User: The target is molybdenum cofactor biosynthesis protein MoaE from Methanomicrobia.

Target sequence: MITKEDFSIDELVRKMKKPEMGAIVTFLGVVRGEGEIKGMNVEVYEKMAVDELEKLEREAREKFEVEAVEIVHREGSLKVGDNIVVILVGAKHRKEAFRACEYLIDELKERVPIWKKEV

Starting binder: DDVEEEKRDLKFLIKFFAESLKRRERKVERSDNEAIKDLYEKIKKAFKQLVAQLSEEGLDEEEITELKENFDDILFNHYEFREMVKEEEEKER

Structure prediction before any mutation:
Amino acid sequence: MITKEDFSIDELVRKMKKPEMGAIVTFLGVVRGEGEIKGMNVEVYEKMAVDELEKLEREAREKFEVEAVEIVHREGSLKVGDNIVVILVGAKHRKEAFRACEYLIDELKERVPIWKKEV
Amino acid sequence: DDVEEEKRDLKFLIKFFAESLKRRERKVERSDNEAIKDLYEKIKKAFKQLVAQLSEEGLDEEEITELKENFDDILFNHYEFREMVKEEEEKER
């Protein structure tokens, strides 16, 4: 999902939980402050980004023993400390959840047309 | 129409991917692992062919679908390549 609005990790985790899950792995990307950096402009080719995110979610379910995957990426003008992206992976066991989460982080960076520019 | 839109979308994705592929070139040049080098060259060759075919005029829906499938194969091989590089780096430490 691509959105300008902030997200709640608690709400996303609550919606994802199911009895068969023993682990939910969460990766949270945030705008890092360094030197004179005040924020980040995030541009997204939304049509293609949504399609690629959905494809990545399907791939993760096919490659790993995971029960659920959720990806929310923000777009627009963000400030230092703002959330940029969250990836949640729910699985029976933690090893597959971590592996799928790492896969999704790496593939998102390589394949999804999202541009980040520090300001 | 749908074919031209799909062609335009695919062109955009491969352009974005080209940057990802280029970022790995120097690592491969330094590697002594022939399996890593061979896979990277296979990816480059397939990608060059994909770019050339996508530049052709008069592609139909079936041809665009085949090119999308070829790109999926390239993405998978690139993932495998990156995993091999990670494993090699861990062994060196």
């Amino acid at each position: 999902m691509i959105t300008k609005e902030d997200f709640s990790i608690d709400e996303l985790v609550r919606k994802m939980k199911k009895p068969e899950m023993g682990a939910i792995v969460t990766f949270l990307g945030v705008v890092r402050g360094e030197g004179e950096i005040k924020g980040m402009n995030v541009e997204v080719y939304e049509k293609m980004a949504v399609d690629e995110l959905e494809k990545l979610e399907r791939e993760a379910r096919e490659k790993f023993e995971v029960e659920a995957v959720e990806i929310v990426h923000r777009e627009g003008s963000l400030k230092v400390g703002d959330n940029i992206v969250v990836i949640l992976v729910g699985a029976k066991h933690r090893k597959e959840a971590f592996r799928a989460c790492e896969y999704l982080i790496d593939e998102l960076k390589e394949r999804v047309p999202i541009w980040k520019k520090e300001v | 129409d749908d074919v031209e839109e799909e062609k335009r979308d695919l062109k955009f994705l491969i352009k974005f991917f080209a940057e990802s592929l280029k970022r790995r070139e120097r690592k491969v040049e330094r590697s002594d692992n022939e399996a890593i080098k061979d896979l990277y060259e296979k990816i480059k060759k397939a990608f060059k062919q994909l770019v050339a075919q996508l530049s052709e005029e008069g592609l139909d829906e079936e041809e665009i679908t085949e090119l999308k499938e070829n790109f999926d194969d390239i993405l998978f091989n690139h993932y495998e390549f990156r995993e091999m590089v990670k494993e090699e780096e861990e062994k060196e430490r």

Advisor: All structures and changes in binding here come from prediction, not measurement.

User: What do L13Y and R24Q do together in the binder's first helix?

Advisor: Predicted binding is reduced. In the starting design, L13 rests against the target's M48 and E52, and R24 forms a salt bridge with its E110. The variant has no reliable docked structure. Extra bulk at 13 or the lost charge at 24 could be responsible.

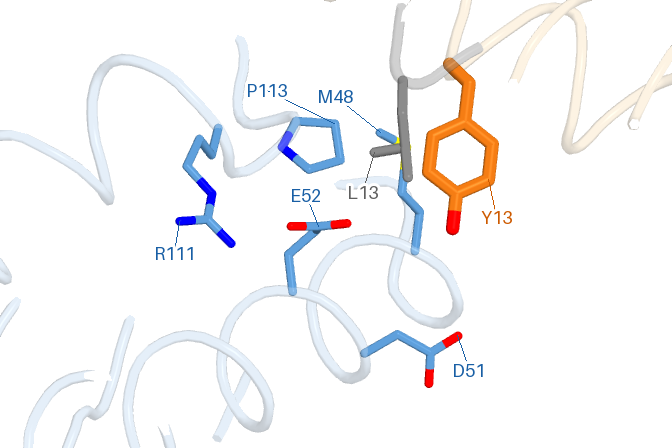
L13Y near target M48, E52 and P113, with the old side chain gray, the new one orange and target residues blue. Here and below, any dashes link polar atoms that lie close in one sampled model; only those that persist from model to model count as bonds in the text.

User: What about R82Y, in the third helix?

Advisor: It is expected to enhance affinity, and this design becomes the parent. R82 makes a salt bridge with target E107 and touches E110. Tyrosine hydrogen-bonds to E107 and lies against E107, E110 and R111, so its ring plausibly offers a broader surface while keeping a polar link.

The binder also shifts. Its E5 and D9 lose their salt bridges to target K47, D9 moves from target M48 to Y45, and F12 gains target E43 and V44.

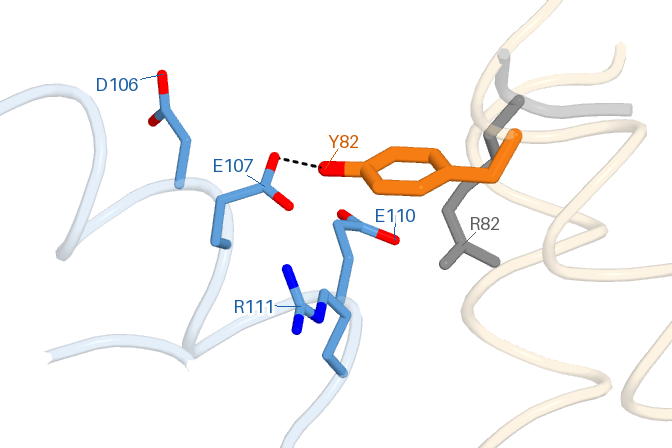
R82Y near target E107, E110 and R111, with the old binder overlaid on the new pose.

User: With Y82 in place, how does L50Y fare in the second helix?

Advisor: It scores below the parent. Neither side chain makes lasting contact with the target. Binder E83 moves away from the like-charged target E107, which hardly explains a loss. The larger ring may disturb the binder's own packing.

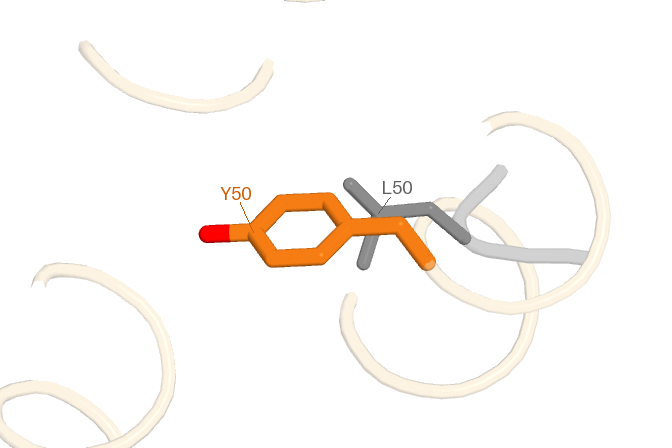
L50Y, with no target residue close enough to draw.

User: And reversing a third-helix charge with E83K?

Advisor: Predicted binding is reduced. The parent's E83 sits near target E107, so lysine might seem a natural partner, but it finds no stable contact. Removing a likely repulsion is not enough, and the contacts leave the decline unexplained.

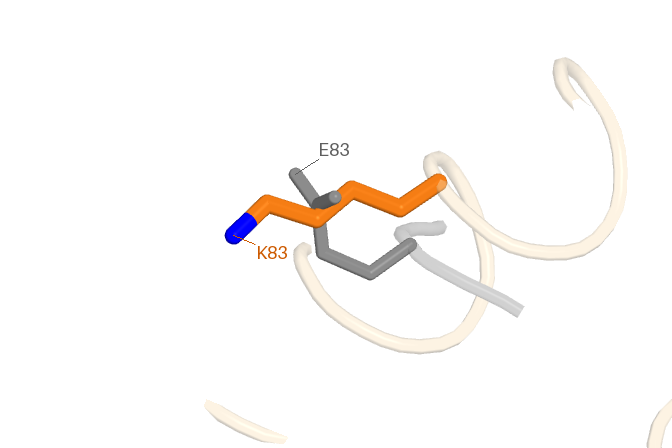
E83K, with no target residue within drawing range.

User: What happens with Y79Q, on the same helix?

Advisor: Predicted binding is essentially unchanged, and the parent stays. Y79 only grazes target M48, E52 and R111, and glutamine makes no persistent contact. The ring seems to contribute little in this pose.

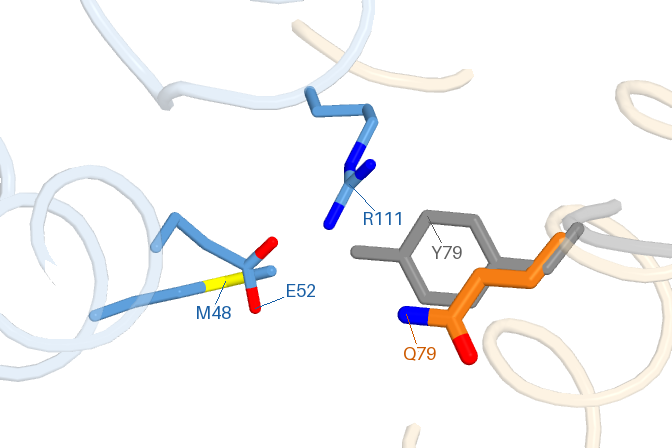
Y79Q beside target M48, E52 and R111.

User: How about E19K with R24V, in the first helix?

Advisor: The pair underperforms in silico. Lysine lies against target W115 just as E19 does, while valine gives up the salt bridge from R24 to target E110. That lost bridge is the likelier cause, though the charge reversal at 19 may also matter.

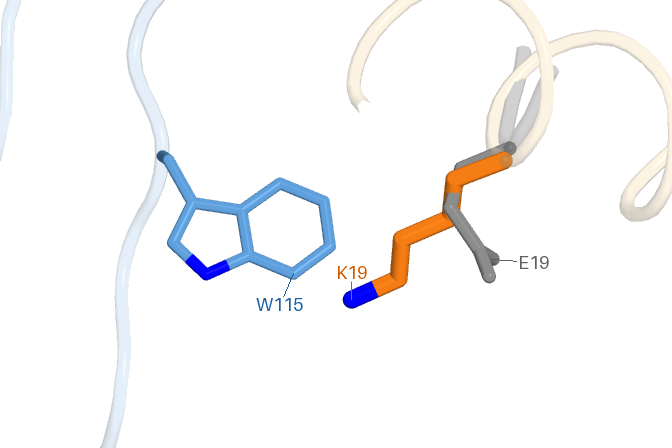
E19K beside target W115.

User: What does F17R do on that helix?

Advisor: It is expected to reduce affinity sharply. F17 packs against target M48, and with arginine the complex cannot be modelled with confidence. A charged group is probably a poor replacement for a ring against methionine's nonpolar side chain.

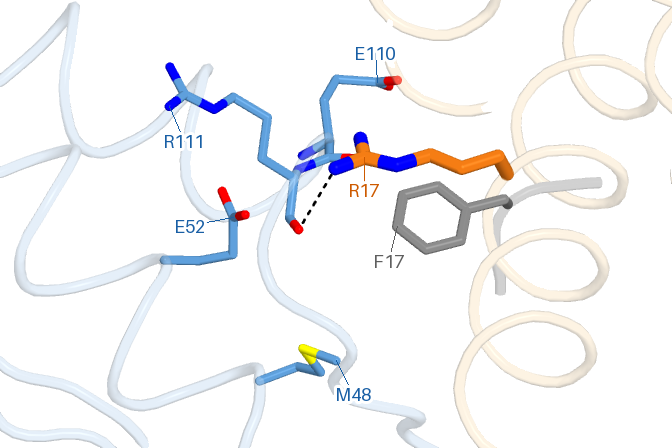
F17R near target M48, E52, E110 and R111.

User: And F17I together with Y79E?

Advisor: This scores far below the parent, with no dependable pose. Isoleucine stays hydrophobic but may lack the reach or flat shape that F17 presents to target M48. Glutamate at 79 also brings a negative charge near target E52, so the blame cannot be divided.

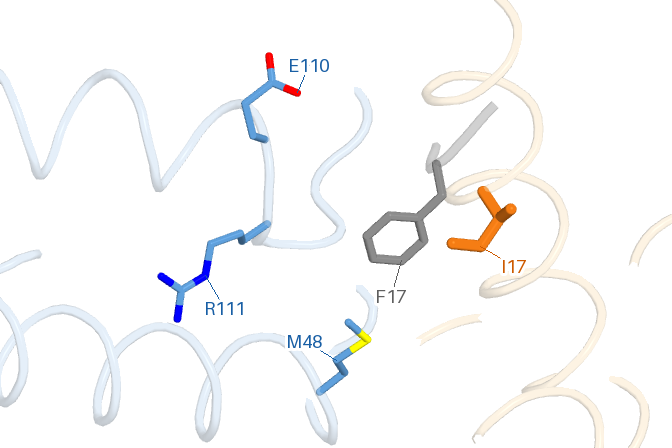
F17I near target M48, E110 and R111.

User: What does the next round show for Y82F?

Advisor: Predicted binding is reduced. Phenylalanine still touches target E110, but the hydrogen bond to E107 and the packing against E107 and R111 disappear. Only the hydroxyl differs, which suggests that it anchors the ring across this charged helix of the target.

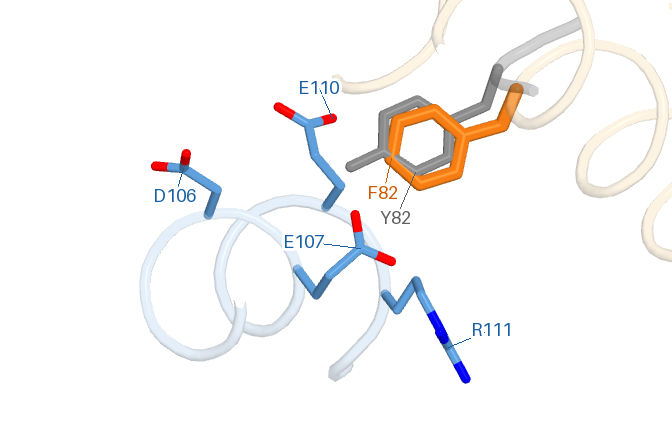
Y82F beside target E107, E110 and R111.

User: What about adding a hydroxyl in the first helix, with F16Y?

Advisor: The variant badly underperforms in silico. F16 nestles against the target's whole stretch from E110 to I114, whereas tyrosine yields no trustworthy pose. The site may be too snug for the extra atom, or may bury it without a hydrogen-bond partner.

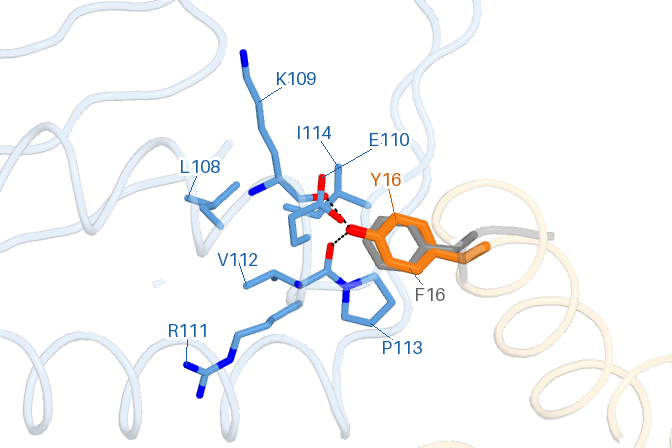
F16Y alongside target residues L108 to I114.

User: How do L13M and R23T fare on the same helix?

Advisor: Predicted binding is greatly reduced, and the docking becomes uncertain. In the parent, L13 contacts target Y45 and P113. R23 bridges to target E110 and lies against K109 despite their like charges. Threonine cannot make that bridge, and methionine is more flexible than leucine, so either could contribute.

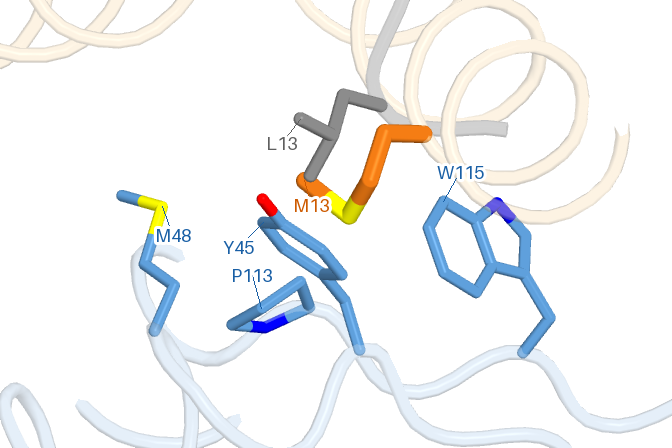
L13M near target Y45, M48 and P113.

User: What about D9E with S20E?

Advisor: Together they are expected to reduce affinity steeply, and no convincing pose emerges. D9 rests on target Y45, and S20 hydrogen-bonds to target E110. Glutamate at 20 would set a larger, negative group against that carboxylate. This is a plausible cause, but it is not tested apart from D9E.

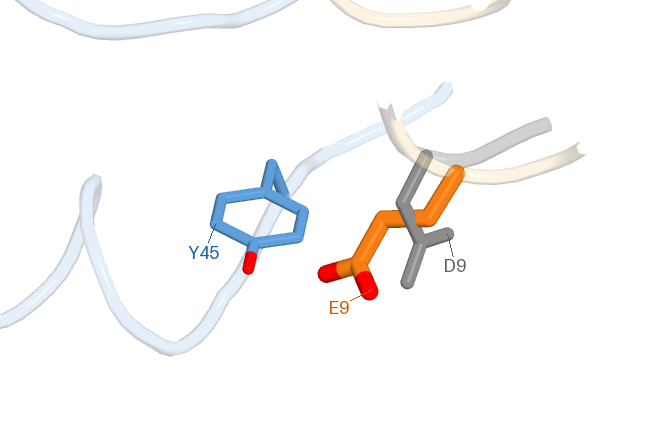
D9E beside target Y45, with the variant overlaid on the parent's pose.

User: And F16K?

Advisor: It scores below the parent. Lysine hydrogen-bonds to the backbone of target K109 but gives up the ring's broad packing. Binder Y79 gains contact with target R111, while D9 loses target Y45 and F12 loses V44 and P113. One hydrogen bond apparently cannot replace a closely fitted nonpolar surface.

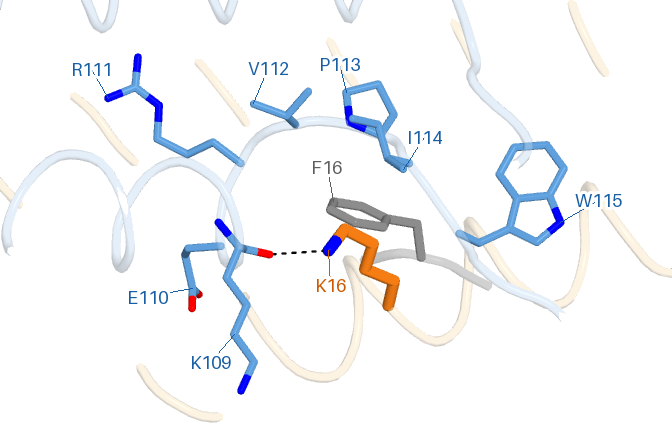
F16K alongside target residues K109 to W115.

User: What does L75I do in the third helix?

Advisor: Predicted binding is reduced. L75 only brushes target M48, and isoleucine has no regular contact. So faint a touch explains little; isoleucine's branching near the backbone may suit the helix less well.

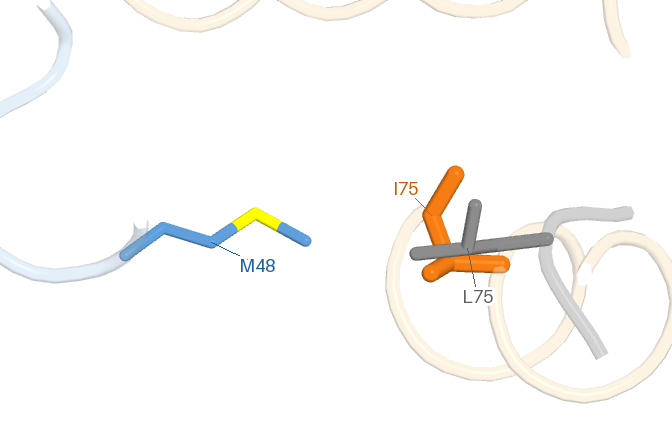
L75I near target M48.

User: How about R23W with Y82N?

Advisor: The pair scores far below the parent and has no credible docked structure. Tryptophan cannot form R23's salt bridge to target E110, and asparagine lacks the ring that Y82 lays across target E107, E110 and R111. Both helices may lose their hold on the same patch.

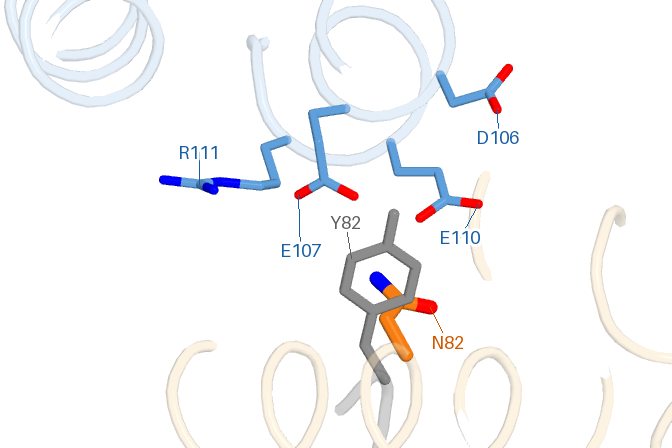
Y82N near target E107, E110 and R111.

User: And L13W with F16I?

Advisor: A large drop in affinity is predicted, with the binder's placement unresolved. L13 and F16 both pack against target P113. Enlarging one and shrinking the other keeps them hydrophobic but probably spoils the fit, though their separate effects are unknown.

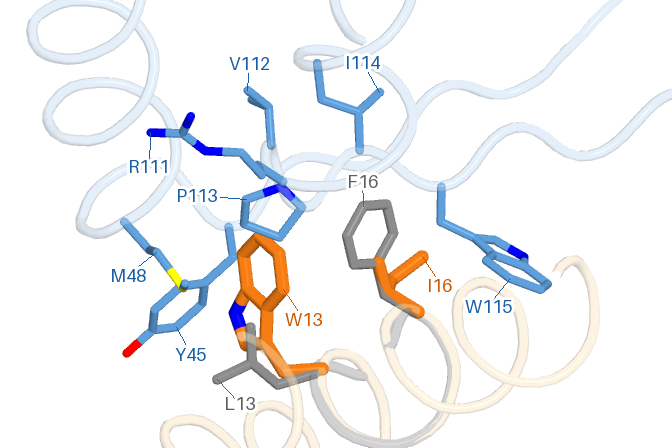
L13W and F16I near target Y45, P113 and W115, with the variant overlaid on the parent's pose.

User: What happens with L13D and K86R?

Advisor: Predicted binding is strongly reduced, again without a reliable pose. Aspartate puts a charge where L13 meets target Y45 and P113. Arginine could in principle keep K86's salt bridge to target E107, so L13D is the more likely culprit, although neither is tested alone.

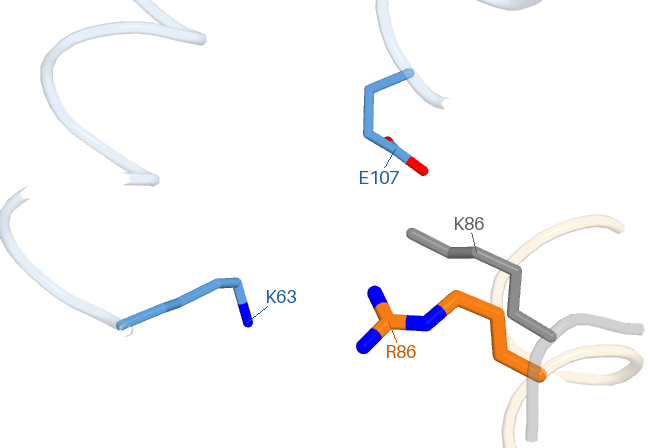
K86R near target K63 and E107, with the variant overlaid on the parent's pose.

User: What about F12V in the first helix with L54F in the second?

Advisor: This scores far above the parent, and both substitutions are carried forward. F12 touches target E43, V44, Y45, P113 and W115; valine keeps only the first three. Neither residue at 54 contacts the target consistently.

Nearby, binder K15 gains a salt bridge to target E43. Binder L13 trades target P113 for M48, F16 trades I114 for K109, and F17 leaves M48. The smaller valine may let the helix settle differently, or F54 may improve the binder's internal packing. Neither can be credited alone.

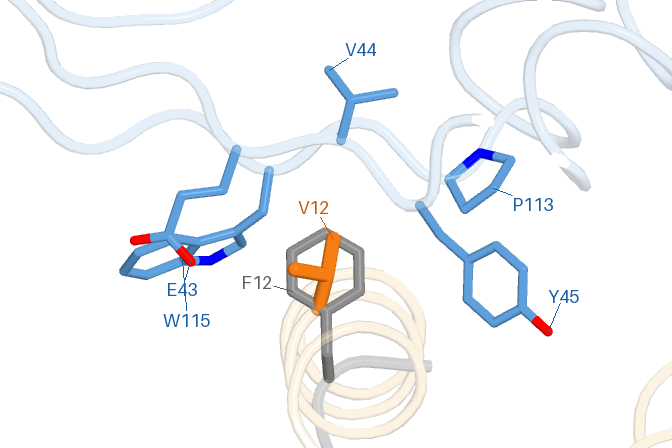
F12V near target E43, V44, Y45, P113 and W115.

User: Which design is best overall?

Advisor: The one carrying F12V, L54F and R82Y. It far outperforms the starting design in silico, and its interface is modelled with confidence.

Final binder: DDVEEEKRDLKVLIKFFAESLKRRERKVERSDNEAIKDLYEKIKKAFKQLVAQFSEEGLDEEEITELKENFDDILFNHYEFYEMVKEEEEKER

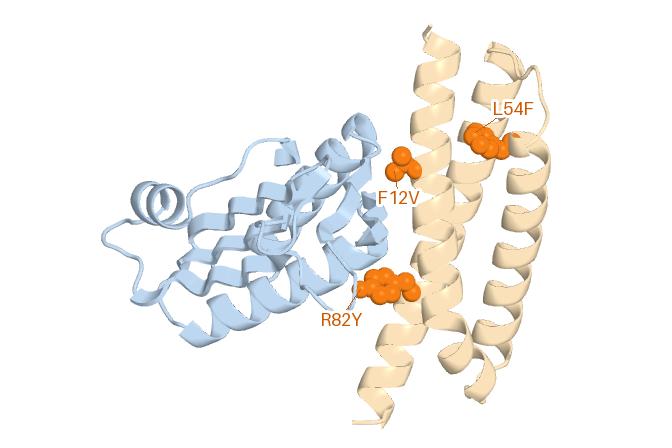
The final complex, with the target pale blue, the binder pale orange and side chains that differ from the start shown as orange spheres.

User: So what does this target want from a binder?

Advisor: The predictions favor nonpolar packing bordered by polar links. On the first helix, phenylalanine at 16 covers target K109 to P113, leucine at 13 meets target Y45 and M48, and valine at 12, introduced alongside F54, fits against target E43 to Y45. At the edges, binder D9 touches target Y45, K15 pairs with target E43, and E19 hydrogen-bonds to target W115.

The target's acidic E107 and E110 suit hydrogen-bond donors and positive charges. Binder S20, R23, R24 and H78 engage E110, while Y82 and K86 engage E107. At 82, the predictions prefer both a ring and a hydroxyl.

They argue against tyrosine or lysine at 16 and arginine at 17. Paired substitutions suggest, less firmly, avoiding bulk or charge at 13, an acid at 20, and loss of the arginines at 23 and 24. Positions with little or no target contact also need care, since L50Y, L75I and E83K each reduce predicted binding.